Edits to a minibinder against a transport-associated OB type 2 domain-containing protein

The target was a transport-associated OB type 2 domain-containing protein from Gemmatimonadota, possibly one domain of it.

Target sequence: MGLGARVVERKGRVPRISYRWDPETDILTGAIKGGAKEKEGGGLTGSVELEGADGSFILLDVAGGAIRGVEIVVWPDVRTVASLQQPAGAKEGGVQLPTRRSQPSVAAVEVDTALTIETNVTESVFHVRVGPSRHIQAIRVADSLLIEVDEKSELAGLWLTDVPPFPAEPES

Starting binder, 67 residues: MIDLANMSPEEFAALYAEFLEASGGDSRRANRAFFRYLFSQFAGDVSPKDFRDRLLRFQAYRRARRR

A model of the two together, with the target as the first chain:
């Protein structure tokens, strides 16, 4: 079961996203600053939990259907691809995650899916694939965040770019 | 099933040390393998968000003791 994700037109400027590492856990967190927070057009508000069969998971923070944050908490296997680059010419826009009608509770939305991650040698770019490889379009939803949506209007991936270097370990 | 709330900091540290050794001392590789193992032990009993919150509490505790 996939996560619905619909391409929409953006109002206003492309917002900024800031990434940070927690060196104790290797958690990578991205948080979008500014932009519309509520009533942006309806849709899902809450946490989306993308969960791999291998025990990996990624959390999305969603407000008014818009992804506001991403956390890679438990990493799937990561493959280094020396030539990895974000797609050229991604359209600026928005992605709206629709509400789910089957759950009246306030519980987070759980999505069981395959998760794979590729990165470049400097770990400044991460490509998260959600589900099988398929035809996608990439939408720039923030300056350093692309969302991939497939031909069935389902979430297919994320590109995290301009990620700061992992903090150097302190000298003992 | 492992319950992070019932595992002492000493037990947590000892288990982590096994993963660190298996990873050749590479703490990033050890962290990723360790947390995937821990979460797999909780499958169905603890949500991803609950696990994340518990993990951060243990990290704060470990950070305080590093001195």
């Amino acid at each position: 079961m996939g996560l619905g994700a619909r391409v929409v037109e953006r109002k206003g400027r492309v917002p900024r996203i800031s990434y940070r590492w927690d060196p104790e856990t290797d958690i990578l967190t991205g948080a979008i600053k500014g932009g519309a927070k509520e009533k942006e057009g309806g849709g899902l508000t809450g946490s989306v939990e993308l969960e791999g069969a291998d025990g990996s998971f990624i959390l999305l923070d969603v407000a008014g259907g818009a992804i506001r944050g991403v956390e890679i908490v438990v990493w799937p296997d990561v493959r280094t691809v020396a030539s990895l680059q974000q797609p050229a010419g991604a359209k600026e826009g928005g992605v709206q995650l629709p509400t789910r009608r089957s759950q009246p509770s306030v519980a987070a939305v759980e999505v069981d899916t395959a998760l794979t991650i590729e990165t470049n040698v400097t770990e400044s770019v991460f490509h998260v694939r959600v589900g099988p490889s398929r035809h996608i379009q990439a939408i720039r939803v923030a300056d350093s965040l692309l969302i991939e949506v497939d031909e069935k209007s389902e979430l297919a991936g994320l590109w995290l770019t301009d990620v700061p270097p992992f903090p150097a370990e302190p000298e003992s | 099933m492992i319950d992070l709330a019932n595992m002492s900091p000493e037990e947590f540290a000892a288990l982590y040390a096994e993963f660190l050794e298996a990873s050749g001392g590479d703490s990033r590789r050890a962290n990723r393998a360790f947390f995937r193992y821990l979460f797999s032990q909780f499958a169905g009993d603890v949500s991803p968000k609950d696990f994340r919150d518990r993990l951060l509490r243990f990290q704060a505790y470990r950070r305080a003791r590093r001195r």

The site spanned target strands and loops, mixing acidic residues such as D22, E24, D26, D77 and E123 with nonpolar F57, V74, W75 and F166. The binder faced it with helices 2 and 3. All structures and binding outcomes were computed predictions, with no affinity measurements behind them. Each candidate was made from and compared with the parent, the best design so far.

Candidate 1. Following R36A and R65Q, the binder was predicted to bind less tightly. No reliable pose emerged. Binder R36 had formed salt bridges with target D54 and D77 and hydrogen-bonded to the W75 backbone, which alanine's side chain cannot do. Binder R65 had no lasting contact, making R36A the likelier cause.

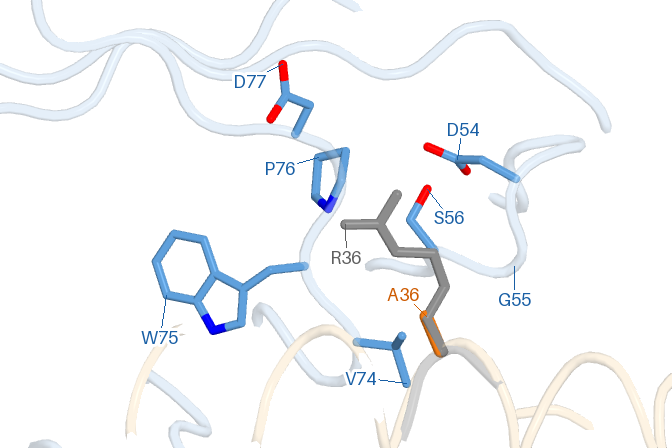
R36A near target D54, W75 and D77, with the old side chain gray, the new one orange and target residues blue. In every panel, a dashed line is a polar contact in that particular model; the text goes by what most predictions agree on, which may be fewer bonds.

Candidate 2. The E21A, K49Q form was predicted to perform worse than the parent. Its placement was uncertain. Binder E21 had no persistent contact, and K49 bonded to target E49 through backbone, which glutamine retains, so the contacts did not explain the result.

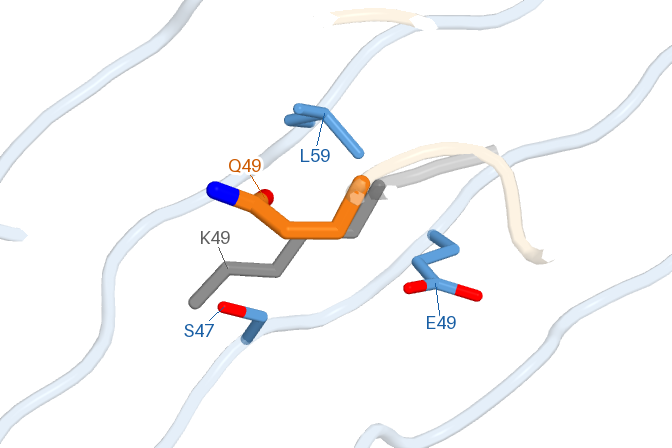
K49Q near target S47, E49 and L59.

Candidate 3. Next to the parent, the R32F, R36K variant was predicted to bind far worse. It could not be docked reliably. Phenylalanine could not replace binder R32's salt bridge to target D26, and lysine at 36, though positive, may not have reproduced arginine's wider hydrogen bonding.

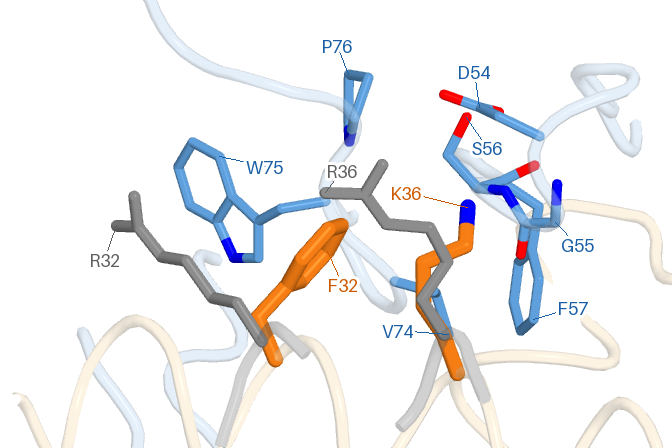
R36K and R32F overlaid on the parent's pose, near target D54, V74 and W75.

Candidate 4. R28W with P48K was far weaker than the parent in prediction. No dependable pose was found. Binder R28 had paired with target D26 and E123 while resting against F166; tryptophan offered bulk without charge. Binder P48's fit against target E49 and F57 may also have suffered.

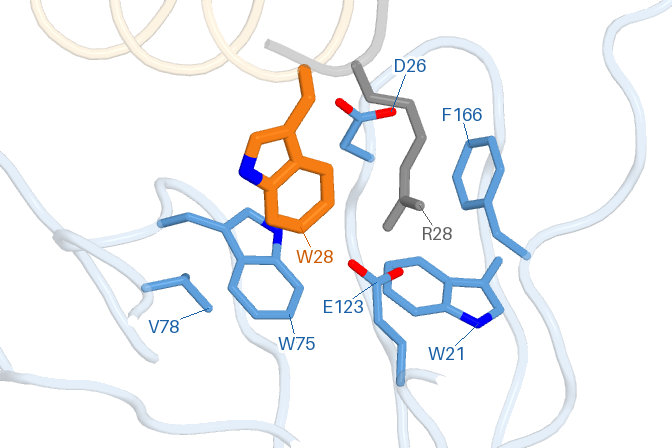
R28W near target D26, E123 and F166.

Candidate 5. After A5E and Q59S, the binder was predicted to bind more tightly, and it became the parent. Binder Q59 had leaned against target E24, whereas the shorter serine hydrogen-bonded to D22, and binder L55 now met target I27. Position 5 stayed off the interface, so Q59S was the likelier contributor, though it was not tested alone.

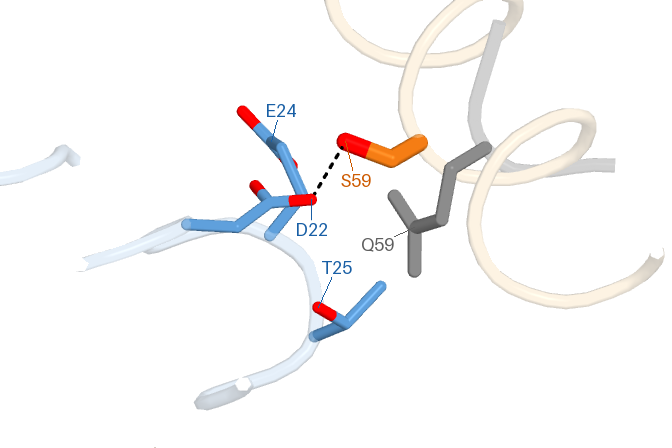
Q59S near target D22, E24 and T25.

Candidate 6. The S27T, R28K, F35Y form performed worse than the parent in the model. Binder K28 kept target E123 and F166 but lost D26, as did binder R32. Binder Y35 added target V74 to its T25 contact, and T27 made no lasting contact. A looser hold on target D26 may have contributed.

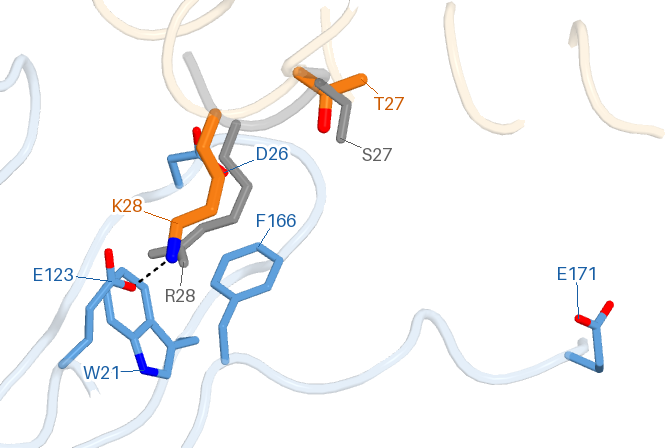
R28K and S27T near target D26, E123 and F166.

Candidate 7. Beside the parent, the R32K, F35Y variant was predicted to bind worse. Binder K32 stayed against target W75 without a salt bridge. Binder Y35 reached target V74 and the E24 backbone, but neighbouring R36 lost its packing against target D54 and G55, perhaps offsetting those gains.

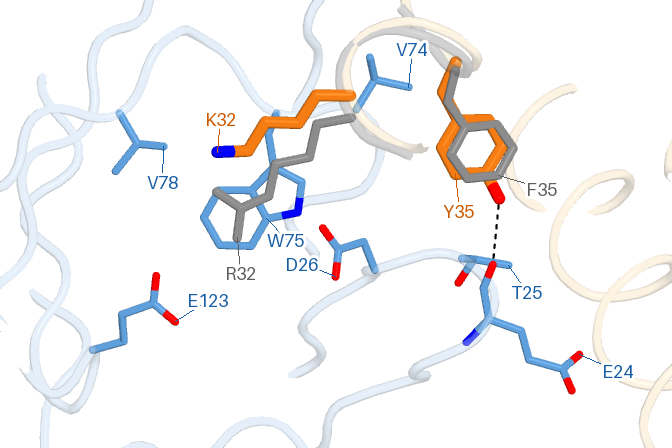
R32K and F35Y near target E24, D26, V74 and W75.

Candidate 8. S59N, R62E and R66M together gave weaker predicted binding than the parent. Binder N59 touched target E24 and T25 but gave up the hydrogen bond to D22. Binder R62 and R66 had formed salt bridges with target E24, and neither replacement held a contact, suggesting that this acidic loop favored positive partners.

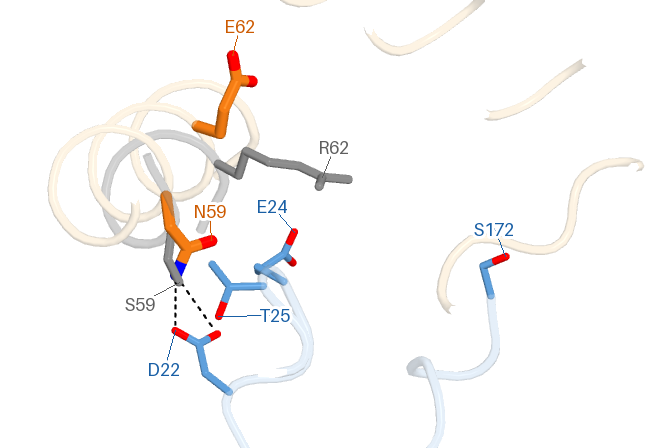
S59N and R62E near target D22, E24 and T25.

Candidate 9. Following N31F, R36W and K49A, the binder was expected to bind far less tightly. Its position was unresolved. Aromatic rings replaced binder N31, a hydrogen-bond partner of target D26, and binder R36, which paired with target D77; both probably suited those acids poorly. Alanine at 49 could in principle keep the backbone bond.

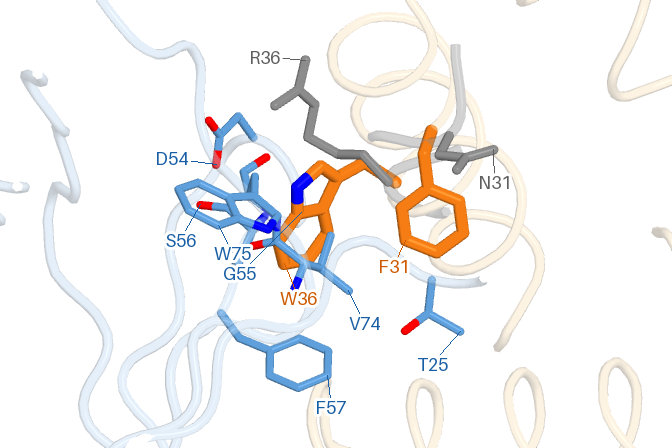
R36W and N31F overlaid on the parent's pose, near target T25, D54 and V74.

Candidate 10. The N6E, Y16H, K49Q form was predicted to outperform the parent and replaced it. Binder Q49 kept the backbone bond to target E49 and added a hydrogen bond to S47, while positions 6 and 16 made no lasting contact. Since K49Q also appeared in candidate 2, its value apparently depended on the accompanying sequence.

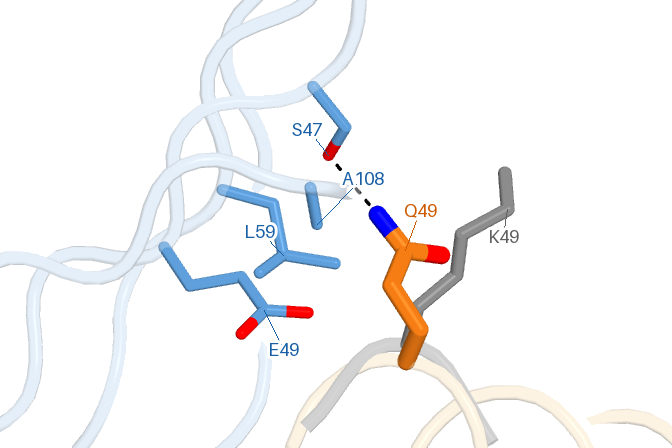
K49Q near target S47, E49 and A108.

Candidate 11. Next to the parent, the S27T, R28K variant bound far worse in prediction. The binder shifted, with K28 pairing with target D112 instead of R28's partners D26, E123 and F166. Binder N31 lost the target E24 backbone, and T27 formed no stable contact. Arginine may have helped fix the orientation.

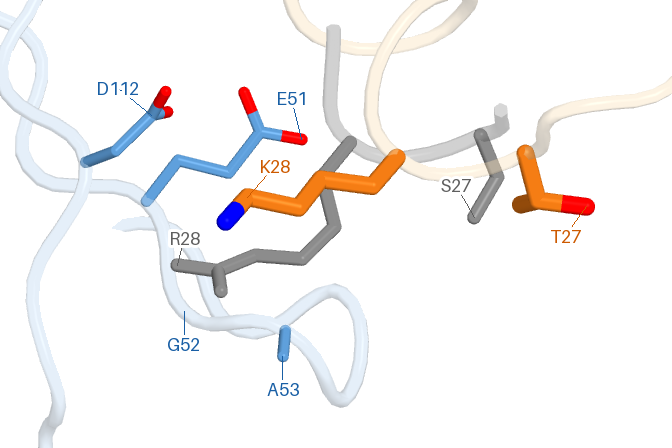
R28K and S27T near target E51 and D112, with the old binder overlaid on the new pose.

Candidate 12. S27D with F58I was computed to be weaker than the parent. Binder D27 sat close to target E169, where like charges probably repelled. The smaller isoleucine also lost binder F58's contact with target T25.

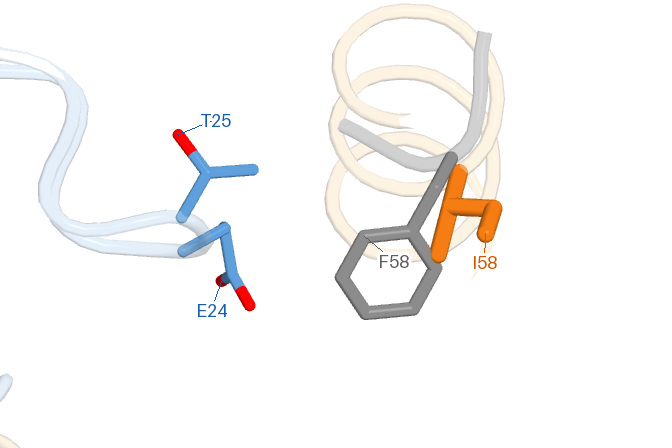
F58I near target E24 and T25.

Candidate 13. After S27T, R28K and R32K, the binder was predicted to bind far less tightly. No trustworthy pose resulted. Both binder arginines had contacted target D26, and the lysines preserved their charge, so charge alone seemed insufficient.

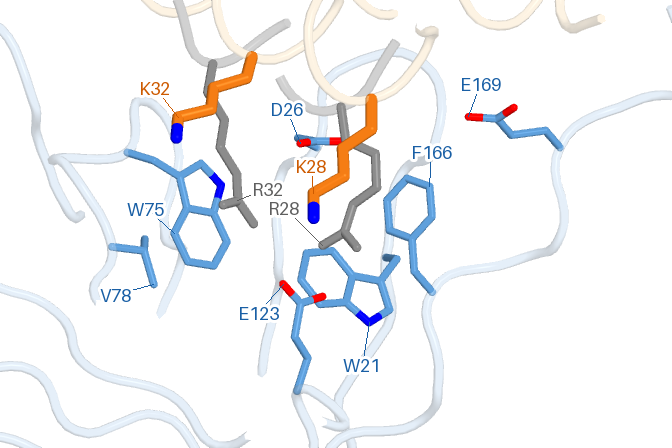
R32K and R28K overlaid on the parent's pose, near target D26, W75 and E123.

Candidate 14. The R28K, D50A form was predicted to perform far worse than the parent. Its docking was uncertain. Binder D50 had no persistent contact, which pointed toward R28, whose flat guanidinium group may have suited target D26, E123 and F166 better than lysine's amine.

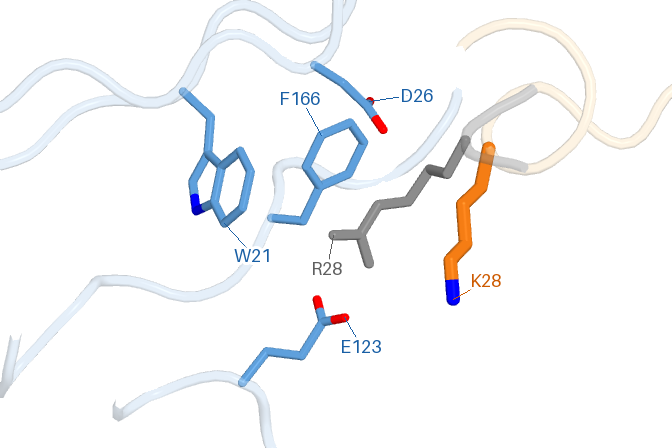
R28K overlaid on the parent's pose, near target D26, E123 and F166.

Candidate 15. Relative to the parent, the R28Y, F35M variant was expected to bind far worse. It had no well-defined placement. Tyrosine could not supply binder R28's salt bridge to target E123, and flexible methionine replaced the ring that had rested on target T25.

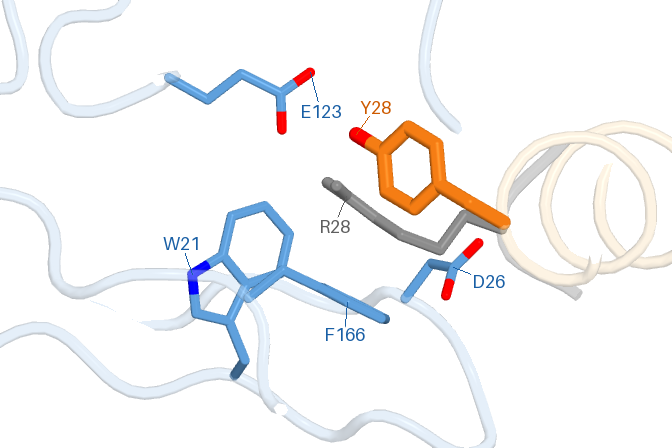
R28Y near target D26, E123 and F166.

Candidate 16. F35P, P48D and Q49E together were far weaker than the parent in the model. No reliable complex emerged. Proline probably disturbed binder helix 2, while the new acids occupied positions that had faced target E49, inviting repulsion.

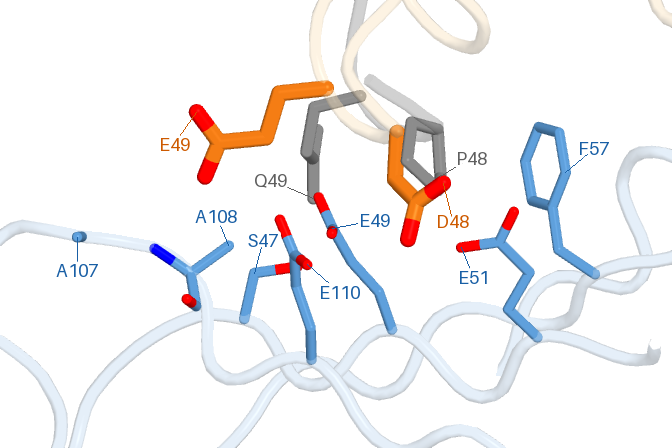
P48D and Q49E overlaid on the parent's pose, near target S47, E49 and F57.

Candidate 17. Following R28K and F35Y, the binder was predicted to bind far less tightly. Binder K28 retained target E123 and F166, but both it and R32 lost target D26. Binder Y35 bonded to the target E24 backbone as N31 let go of it, so the added hydroxyl apparently only traded one bond for another.

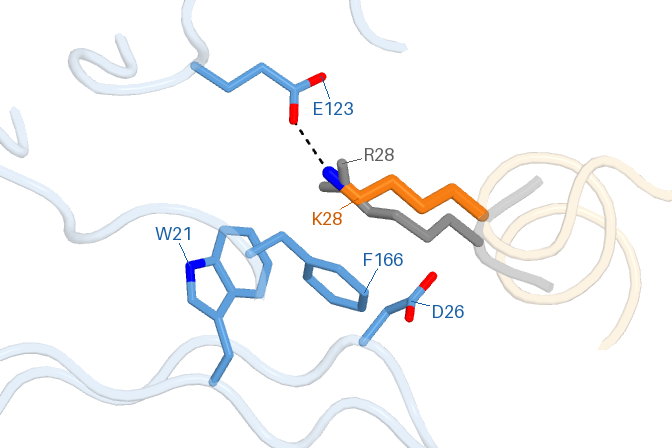
R28K near target W21, D26, E123 and F166.

Candidate 18. The P9I, R32K form was predicted to perform better and became the parent. Binder K32 stayed against target W75 and paired with D77 instead of D26, while F35 gained target V74 and R36 lost the W75 backbone bond. Binder I9 lay off the interface. Unlike candidates 7 and 13, this one kept both R28 and F35, which may have mattered, although an indirect effect of P9I remained possible.

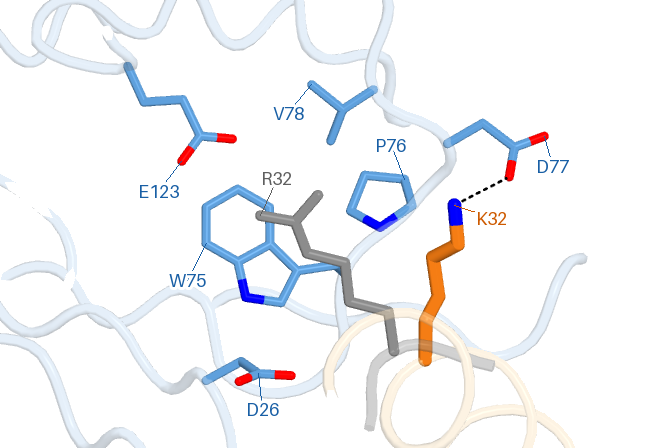
R32K near target D26, W75 and D77.

Candidate 19. Next to the parent, the S27T, R28K, F35Y variant was predicted to bind far worse. Its pose could not be established. Binder S27 had only grazed target D26, so disturbing R28's contacts or F35's fit against target T25 and V74 was the likelier explanation.

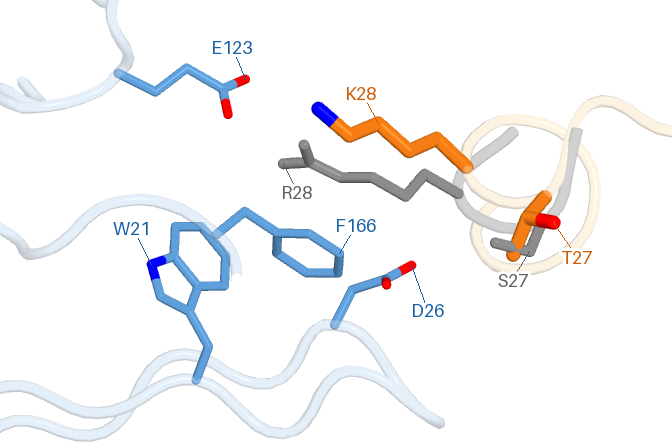
R28K and S27T overlaid on the parent's pose, near target D26, E123 and F166.

The best design was candidate 18, carrying A5E, N6E, P9I, Y16H, R32K, K49Q and Q59S. It was predicted to bind far better than the start, with a well-defined interface.

Final binder: MIDLEEMSIEEFAALHAEFLEASGGDSRRANKAFFRYLFSQFAGDVSPQDFRDRLLRFSAYRRARRR

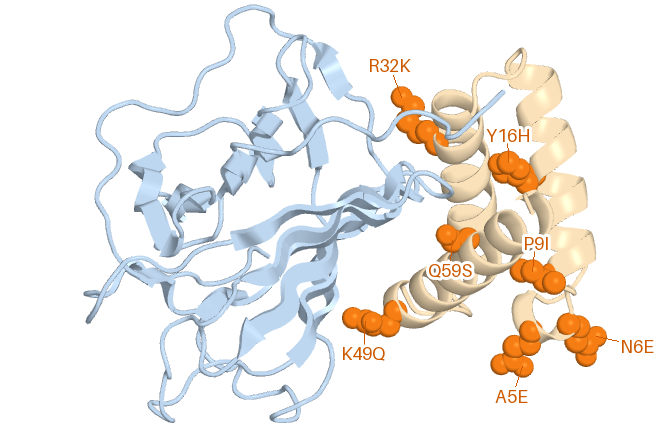
The final complex, with the target pale blue, the binder pale orange and side chains differing from the start as orange spheres.

Overall, the predictions favored positive side chains around a nonpolar patch, though no edit was tested alone. On binder helix 2, they favored arginine at 28 for target D26, E123 and F166, arginine at 36 for target D54 and D77, and phenylalanine at 35 for target T25 and V74. Every candidate that replaced one of these fared worse. Asparagine at 31 hydrogen-bonded to target E24 and D26, and position 32 accepted lysine in one setting.

On helix 3, the favored design had glutamine at 49, serine at 59 for target D22, and arginines at 62, 63 and 66 along the target's D22 to E24 stretch. Binder F39, P48 and F51 covered target F57, and R52 paired with target E71; of these, only P48 was varied. The predictions disfavored candidates with acids facing target acids, aromatics replacing salt-bridging arginines, proline within helix 2, or lysine at 28 or 36.